# Shaping a nanobody to a sugar transporter subunit

The target is subunit IIA of a lactose/cellobiose phosphotransferase system (PTS) transporter from Bacillota. The site lies on its helices and combines nonpolar side chains with polar and charged ones.

Target sequence: METETEQHIMGIILHSGEANKKAFAALGEVRKRNFEQARALIKEASKESVQAHKVQTKLMQQEADDQKLEMNLLVVHAQDHLMNSLLTIDLIEELIEVFYELHH

Starting nanobody sequence: QVQLVESGGGLVQTGDSLRLSCAASGRIRFIDLMGWFRQAPGKERELVAAIPVGGEKTYYADFAKGRFTISRDNAKNMLYLRMSSLKPEDTAVYYCAATLLFESRITEEKVSYWGQGTQVTVSS

Predicted structure:
């Protein structure tokens, strides 16, 4: 049986990865001038990112409840995925609007 | 940048209730823990209450337990503090505060963003 920490690590990585995929797919739609679809995809990326964030919050609550969180490379790796996905979404949101303004 | 703007402070009487609000704006995706601090004249700033983005494990300082309620509306990016049964010793400037991700507890030195503060004065 997987530990709760391992389940949280996997959840962060999975949702962060899905967020990244949808964000880059949104930028792909911008290349086709499908701005409505691009905005819909970045909203979907944001929903995945929220799920990753909620899982990260649960992981931090374990530490706050005096349950020692065993730090290891996998926890650090999962948090790197989350941070990268947050920046990716913020950046691509801006790029969608910049390119929209340039074409309209 | 994250901007935190408090409102709702004022002058009230002992026993009154007051609700403070804090509007968060900017790059808020990176914020995880939010809370309220207060600073009375001549005293150090102290934590009042804290809440994570999930809203499940709130923390209250001893003086706040049973009288104050912290809450968060993530859809509106708002943080609230409902204060009831106010006493003159609750007189202070109240600050909205936020930490970046990966913090398990909020302490003054870990706060990344502060609001400007709102004065609460409780008269006898």
């Amino acid at each position: 049986m997987e530990t709760e920490t391992e389940q949280h690590i996997m959840g962060i990585i999975l949702h962060s990865g899905e967020a990244n995929k949808k964000a880059f797919a949104a930028l792909g739609e911008v290349r086709k001038r499908n701005f409505e679809q691009a905005r819909a995809l970045i909203k979907e990326a944001s929903k995945e990112s929220v799920q990753a964030h909620k899982v990260q919050t649960k992981l931090m609550q374990q530490e706050a409840d005096d349950q020692k969180l065993e730090m290891n490379l996998l926890v650090v790796h999962a948090q790197d995925h989350l941070m990268n996905s947050l920046l990716t979404i913020d950046l691509i949101e801006e790029l969608i609007e910049v390119f929209y303004e340039l074409h309209h | 940048q994250v901007q935190l703007v408090e409102s709702g402070g004022g002058l009230v009487q002992t026993g009154d209730s007051l609700r403070l609000s804090c509007a968060a704006s900017g790059r808020i995706r990176f914020i995880d823990l939010m809370g309220w601090f207060r600073q009375a004249p001549g005293k150090e700033r102290e934590l009042v209450a804290a809440i994570p983005v999930g809203g499940e494990k709130t923390y209250y300082a001893d003086f706040a337990k049973g009288r104050f309620t912290i809450s968060r509306d993530n859809a509106k990016n708002m943080l609230y503090l409902r204060m009831s049964s106010l006493k003159p010793e609750d007189t202070a400037v109240y600050y909205c505060a936020a930490t970046l991700l990966f913090e398990s507890r909020i302490t003054e030195e870990k706060v990344s963003y502060w609001g400007q503060g709102t004065q609460v004065t409780v008269s006898s």

Every structure and binding effect described here is predicted by computation, and none is measured. Residues are numbered sequentially along each chain, without an antibody numbering scheme. Each round tests one or two replacements against the parent sequence, meaning the best design so far. The replacements fall in the binder's three recognition loops, CDR1, CDR2 and CDR3.

## 1. R29P

R29P in CDR1 brings a large predicted loss. In the parent sequence, binder Arg29 hydrogen-bonds to target Ser46, lies against Leu86 and Ile89, and forms salt bridges with Asp90 and Glu93. Proline has neither the reach nor the charge for this role, and it also constrains the backbone. The variant cannot be placed reliably on the target.

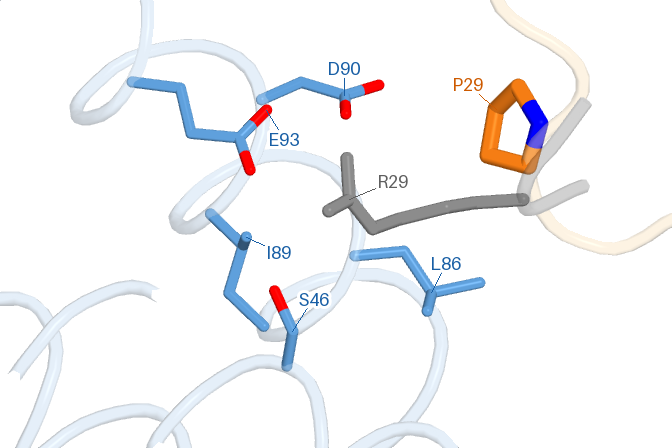
R29P laid onto the earlier design's pose near target Ser46, Leu86, Ile89, Asp90 and Glu93, with the old side chain gray, the new one orange and target residues blue. Throughout, dashed lines are the polar contacts of just the one model drawn; the discussion ignores those that don't recur across predictions.

## 2. I31S

With I31S, predicted affinity falls sharply. Binder Ile31 only grazes target His53, yet the serine variant has no dependable binding position. So small a contact does not explain the result; isoleucine's nonpolar bulk may instead support the shape of CDR1.

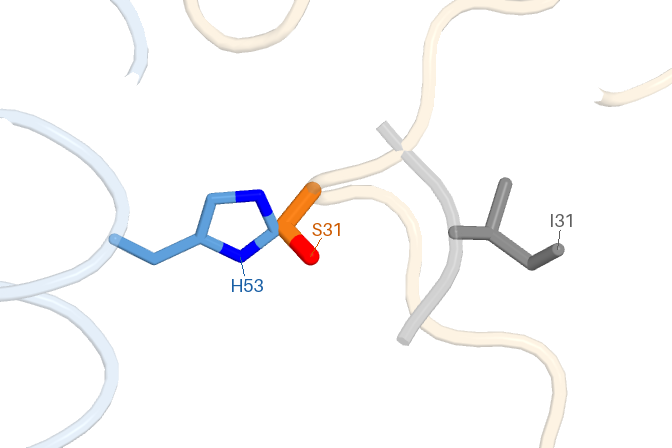
I31S laid onto the earlier design's pose beside target His53.

## 3. D32N

D32N in CDR1 is predicted to be harmless, though it offers no gain. Binder Asp32 hydrogen-bonds to target Thr57, and asparagine keeps that bond while adding one to His53. Elsewhere, binder Leu101 reaches target Leu86 and binder Ser104 leaves target Glu63. The negative charge appears dispensable, but the parent sequence stays.

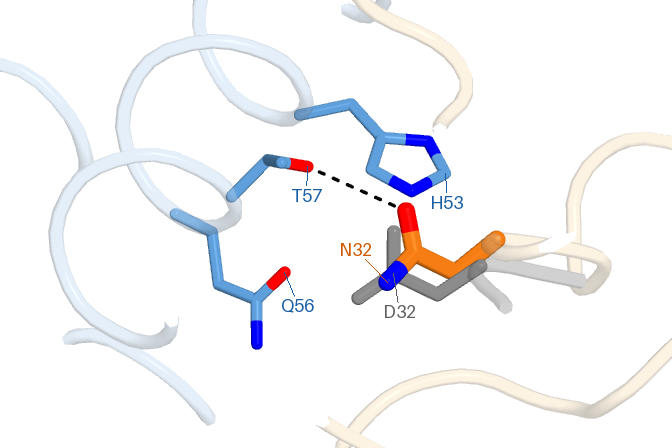
D32N with target His53, Gln56 and Thr57.

## 4. K57Q

Predicted affinity holds steady with K57Q in CDR2. Glutamine preserves the lysine's contact with target Gln61 but cannot form its salt bridge with Asp65, and binder Ser104 again loses target Glu63. The bridge seems to contribute little, perhaps because water competes for the charges. Lysine is retained.

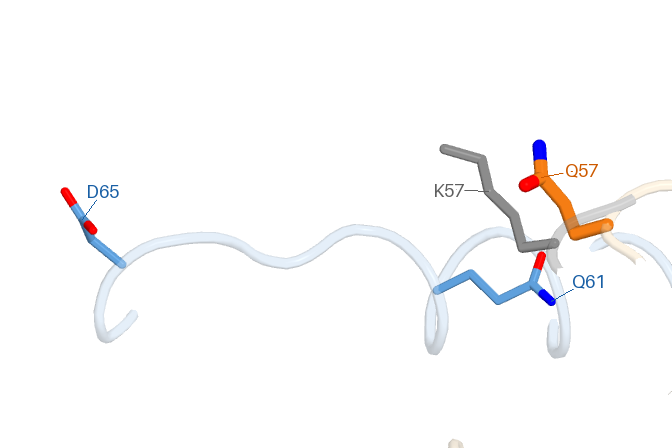
K57Q with target Gln61 and Asp65.

## 5. F30V/L101Q

F30V/L101Q is predicted to be harmful. In the parent sequence, Phe30 of CDR1 covers target Met83, Leu86 and Leu87, while Leu101 of CDR3 meets target His53 and Met83. Valine is smaller and glutamine more polar, so both could weaken the nonpolar cluster around Met83. The variant's placement is uncertain, and the two effects cannot be separated.

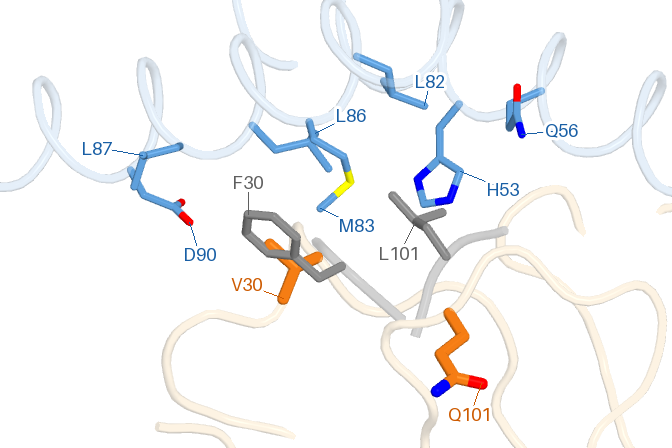
F30V/L101Q with target residues including His53, Met83, Leu86 and Leu87.

## 6. G54A/S112A

The modelled interface improves with G54A/S112A. Binder Gly54 in CDR2 has no lasting target contact, whereas alanine sets a methyl group against target His53 and Lys54. Position 112 in CDR3 makes no stable contact as either residue, and binder Asp32 loses its hydrogen bond to target Thr57.

The new packing is a plausible source of the gain, although neither replacement is tested alone. Both enter the parent sequence.

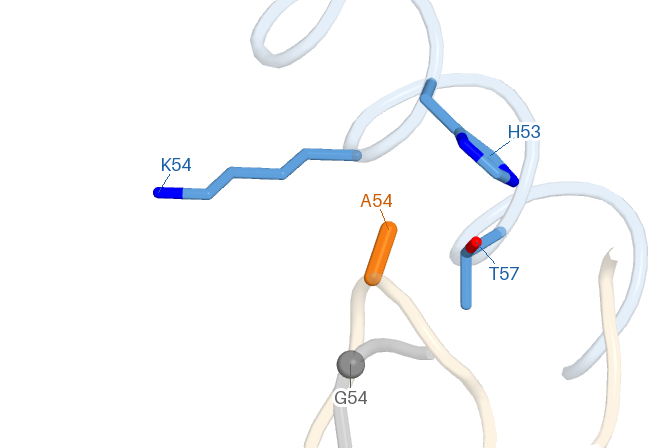
G54A with target His53, Lys54 and Thr57.

## 7. D32I

D32I leaves predicted affinity about the same. Binder Asp32 now hydrogen-bonds to target His53, and isoleucine trades that bond for packing against Gln56, Thr57 and Met60. Binder Ile31 and Leu101 gain backbone hydrogen bonds to target His53 and Gln56 respectively, while binder Phe102 stops packing against Gln56. These exchanges seem to balance, and aspartate stays.

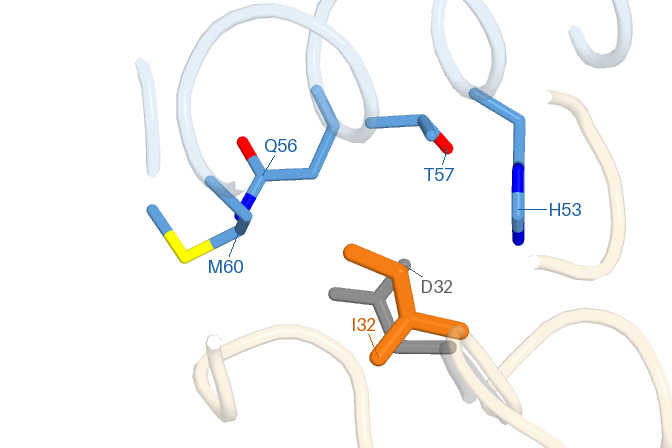
D32I with target His53, Gln56, Thr57 and Met60.

## 8. L101K

Predicted affinity falls with L101K. Binder Leu101 rests against target Met83, but lysine holds no consistent contact with the target. A charged group is costly to bury beside methionine, which may explain why the replacement fails to take over leucine's role.

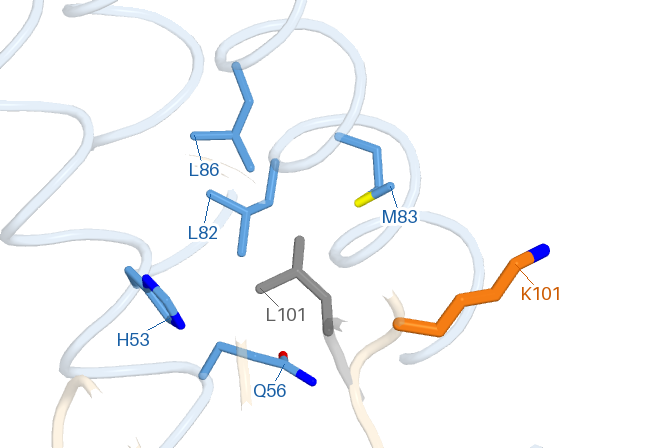
L101K with target His53, Gln56, Leu82, Met83 and Leu86.

## 9. A54L

A54L is predicted to be neutral. Leucine keeps alanine's contacts with target His53 and Lys54 and extends to Val50, while binder Lys57 loses its packing against target Gln61. There is evidently room for a larger side chain, but leucine's extra reach brings no net benefit and is not carried forward.

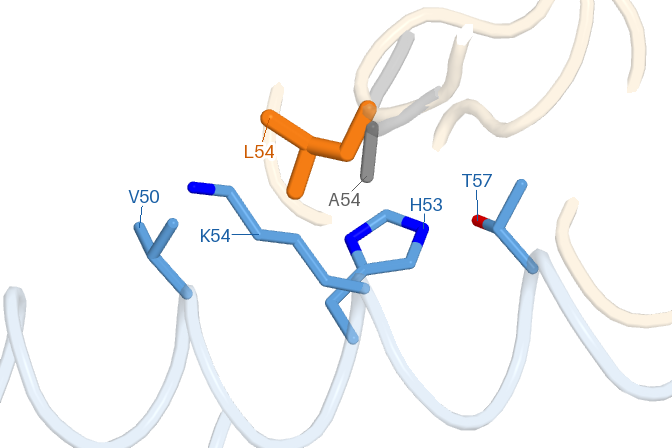
A54L with target Val50, His53, Lys54 and Thr57.

## 10. F30Y/F102A

The modelled interface deteriorates severely with F30Y/F102A, leaving no trustworthy arrangement of the complex. Tyrosine adds a hydroxyl to the ring that sits against target Met83, Leu86 and Leu87. Alanine removes the CDR3 ring that contacts target Gln56, Gln79 and Met83. A poorly accommodated polar group, a cavity or both could be responsible.

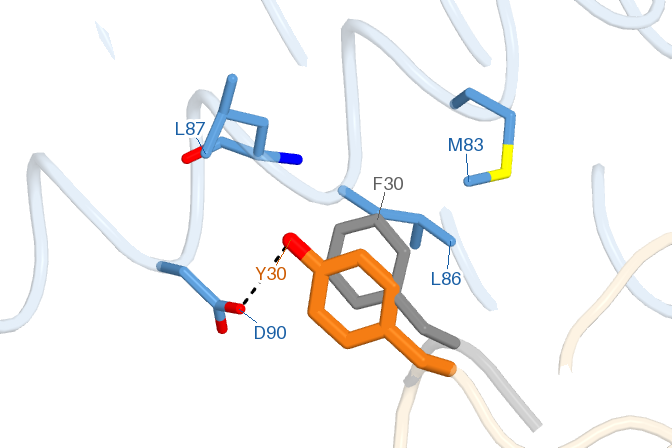
F30Y with target Met83, Leu86, Leu87 and Asp90.

## 11. F30P

F30P alone causes a large predicted loss, and the binder's position becomes uncertain. Proline cannot span target Met83, Leu86 and Leu87 as phenylalanine does. It may also distort CDR1, so the result could reflect loop shape as well as lost nonpolar contact.

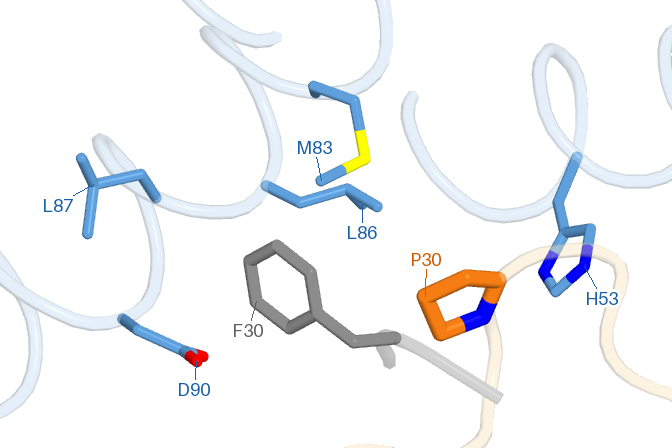
F30P laid onto the earlier design's pose near target Met83, Leu86 and Leu87.

## 12. L101E

L101E is predicted to be harmful. Glutamate gives up leucine's contact with target Met83 and finds no lasting partner, and added packing between binder Arg29 and target Asp90 does not compensate. Since both charges fare poorly at position 101, the likely requirement is nonpolar character.

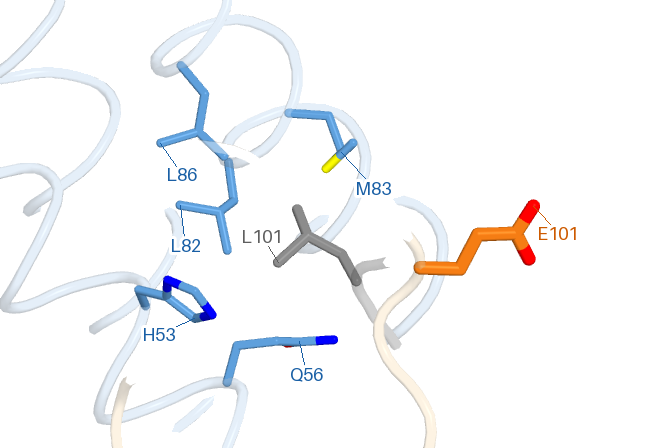
L101E with target His53, Gln56, Leu82, Met83 and Leu86.

## 13. R27Y/S104W

R27Y/S104W produces a predicted loss. In CDR1, the salt bridge from binder Arg27 to target Asp90 gives way to a glancing tyrosine contact. In CDR3, tryptophan lies against target Met60, which serine only brushes. Binder Lys57 also loses its packing against target Gln61. The broken bridge may outweigh the added packing, but tryptophan could carry a cost of its own.

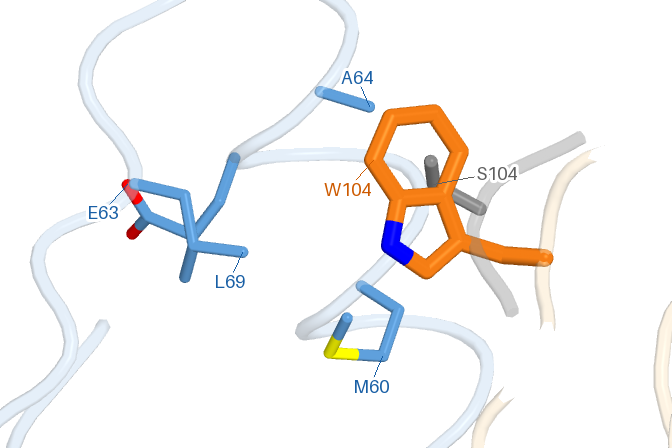
S104W with target Met60, Glu63, Ala64 and Leu69.

## 14. R29Y

Predicted affinity drops steeply with R29Y, and no reliable binding arrangement emerges. Tyrosine could in principle contact target Leu86 and Ile89 or hydrogen-bond to Ser46, but it cannot replace arginine's salt bridges with Asp90 and Glu93. Together with the proline result, this suggests that position 29 needs a long, positively charged side chain.

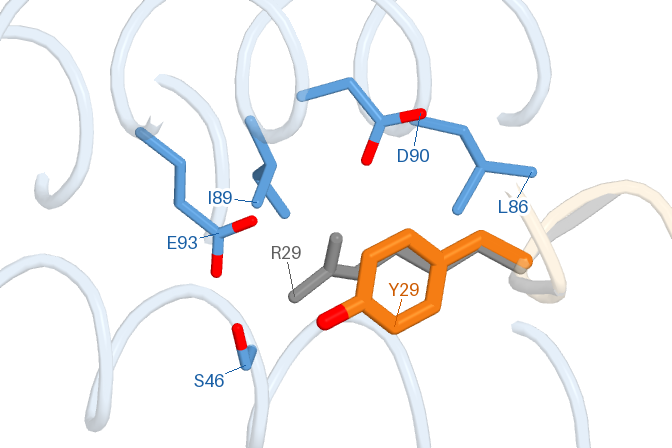
R29Y laid onto the earlier design's pose near target Ser46, Leu86, Ile89, Asp90 and Glu93.

## 15. G55E

G55E in CDR2 makes little predicted difference. Glycine lightly touches target Thr57, and glutamate makes no persistent contact, perhaps because it faces solvent. Neighbouring binder Ala54 exchanges its contact with target His53 for one with Thr57. The parent sequence keeps glycine.

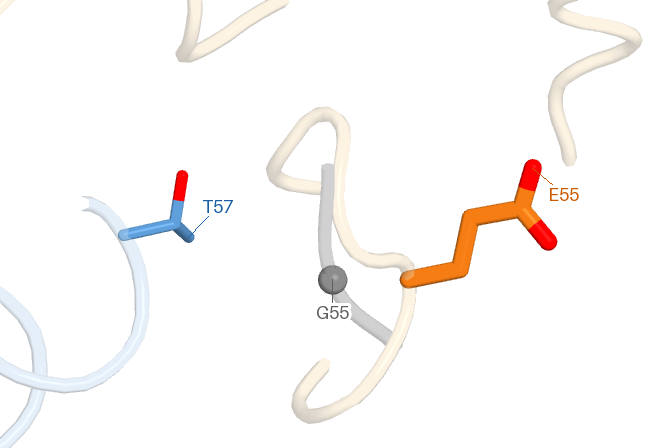
G55E beside target Thr57.

## 16. M34V

M34V in CDR1 is predicted to be helpful and joins the parent sequence. Neither methionine nor valine has a stable target contact, so the contacts do not explain the gain. The shorter, branched side chain may alter packing within the nanobody and thereby steady the loop.

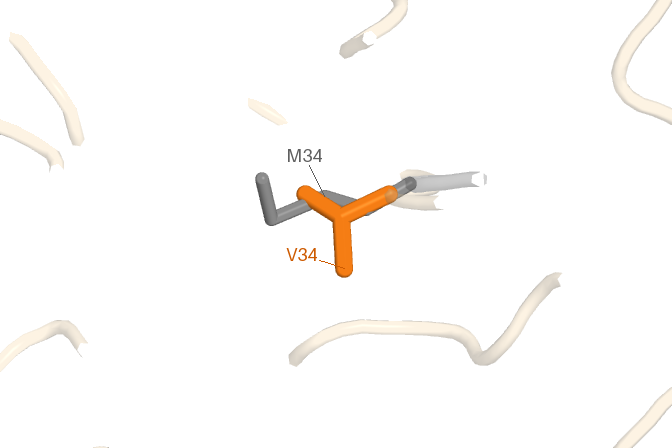
M34V, with no target residue close enough to be drawn.

## 17. A54F

Predicted affinity rises with A54F, which is carried forward. Phenylalanine retains alanine's contacts with target His53 and Lys54 and adds Val50. Binder Asp32 gains hydrogen bonds to target Gln56 and Thr57, and binder Leu101 gains packing against Gln56, while binder Phe102 loses target Met83.

Leucine reaches the same three target residues in round 9 without a gain, so reach alone is not the explanation. A flat ring may fit this surface better or help seat the neighbouring loops. The comparison is imperfect, because Val34 is present only in the phenylalanine variant.

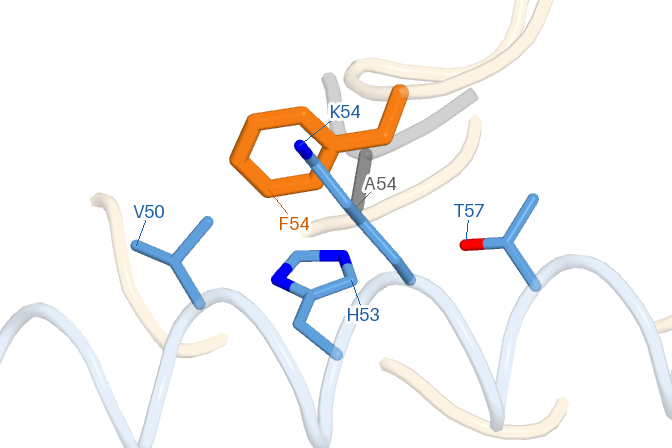
A54F with target Val50, His53, Lys54 and Thr57.

## 18. Y59H

Y59H in CDR2 is predicted to be harmless, with no benefit. Neither ring maintains contact with the target, which is consistent with a position outside the working interface. Tyrosine remains in the parent sequence.

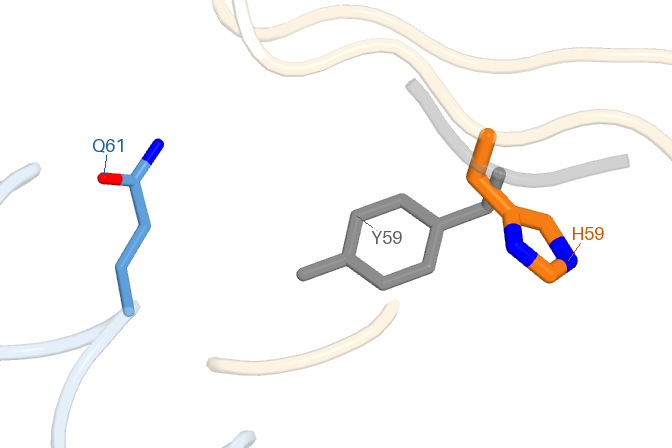
Y59H near target Gln61.

## 19. F30L/F54P

F30L/F54P brings a large predicted loss. Leucine at binder position 30 keeps target Met83 but loses Leu86 and Leu87. Proline at binder position 54 keeps target His53 and Lys54 and exchanges Val50 for Thr57.

Target Gln56 also loses its hydrogen bond with binder Asp32, its packing with Leu101 and its backbone hydrogen bond with Phe102. New contacts from binder Leu101 to target Leu86 and from binder Phe102 to target Met83 do not make up for this. Removing either ring could contribute, and the pair is not kept.

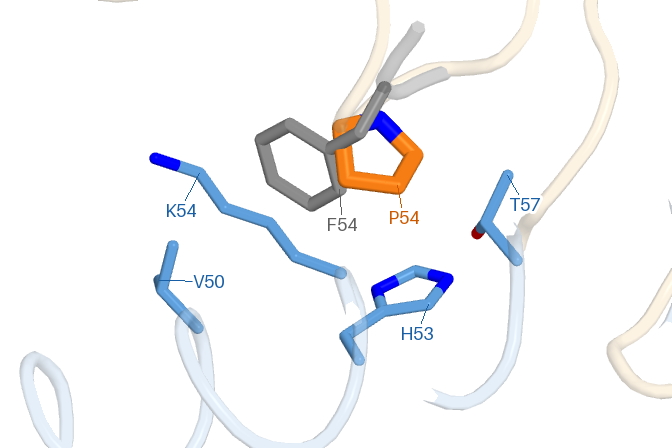
F54P with target Val50, His53, Lys54 and Thr57.

## What the target asks of a binder

The best design is that of round 17, which differs from the start by M34V/G54F/S112A. It is predicted to bind far better than the starting nanobody, although confidence in its modelled interface is only moderate.

Final sequence: QVQLVESGGGLVQTGDSLRLSCAASGRIRFIDLVGWFRQAPGKERELVAAIPVFGEKTYYADFAKGRFTISRDNAKNMLYLRMSSLKPEDTAVYYCAATLLFESRITEEKVAYWGQGTQVTVSS

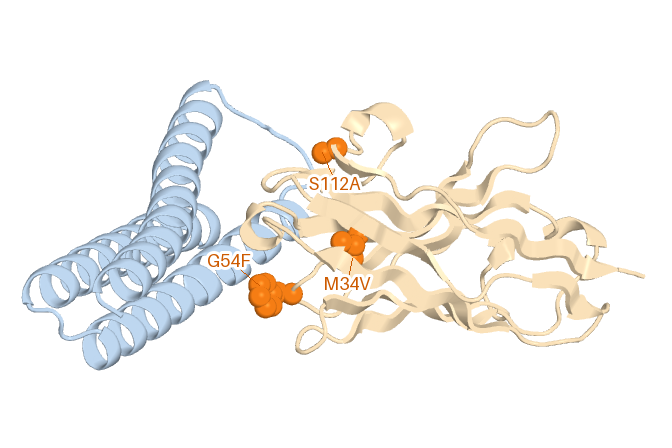
The whole final complex, with the target pale blue, the binder pale orange and side chains that differ from the start shown as orange spheres.

The predictions favor a positively charged CDR1 facing target Asp90 and Glu93. Binder Arg29 pairs with both and also contacts Ser46 and Leu86. Binder Arg27 adds a bridge to Asp90, though its value is never isolated.

Beside these charges, the predictions favor nonpolar side chains: binder Phe30 over target Met83, Leu86 and Leu87, and binder Leu101 against target His53, Gln56 and Met83. Binder Phe102 lies against target Ile12, Gln56, Met60, Gln79 and Leu82 and makes a backbone hydrogen bond to Gln56, but it is tested only in a pair. In CDR2, binder Pro52 meets target Thr57, and phenylalanine is the best residue tried at position 54, facing target Val50, His53 and Lys54.

Binder Asp32 hydrogen-bonds to target His53, Gln56 and Thr57, yet its position accepts asparagine or isoleucine in earlier parent sequences. Binder positions 55, 57 and 59 also tolerate the replacements tried. Ile31 and Val34 are favored despite little or no target contact, possibly for their effect on the loop. The predictions argue against proline or tyrosine at binder position 29, proline at 30, serine at 31 and either charge at 101, and every variant that gives up Phe30 has lower predicted affinity.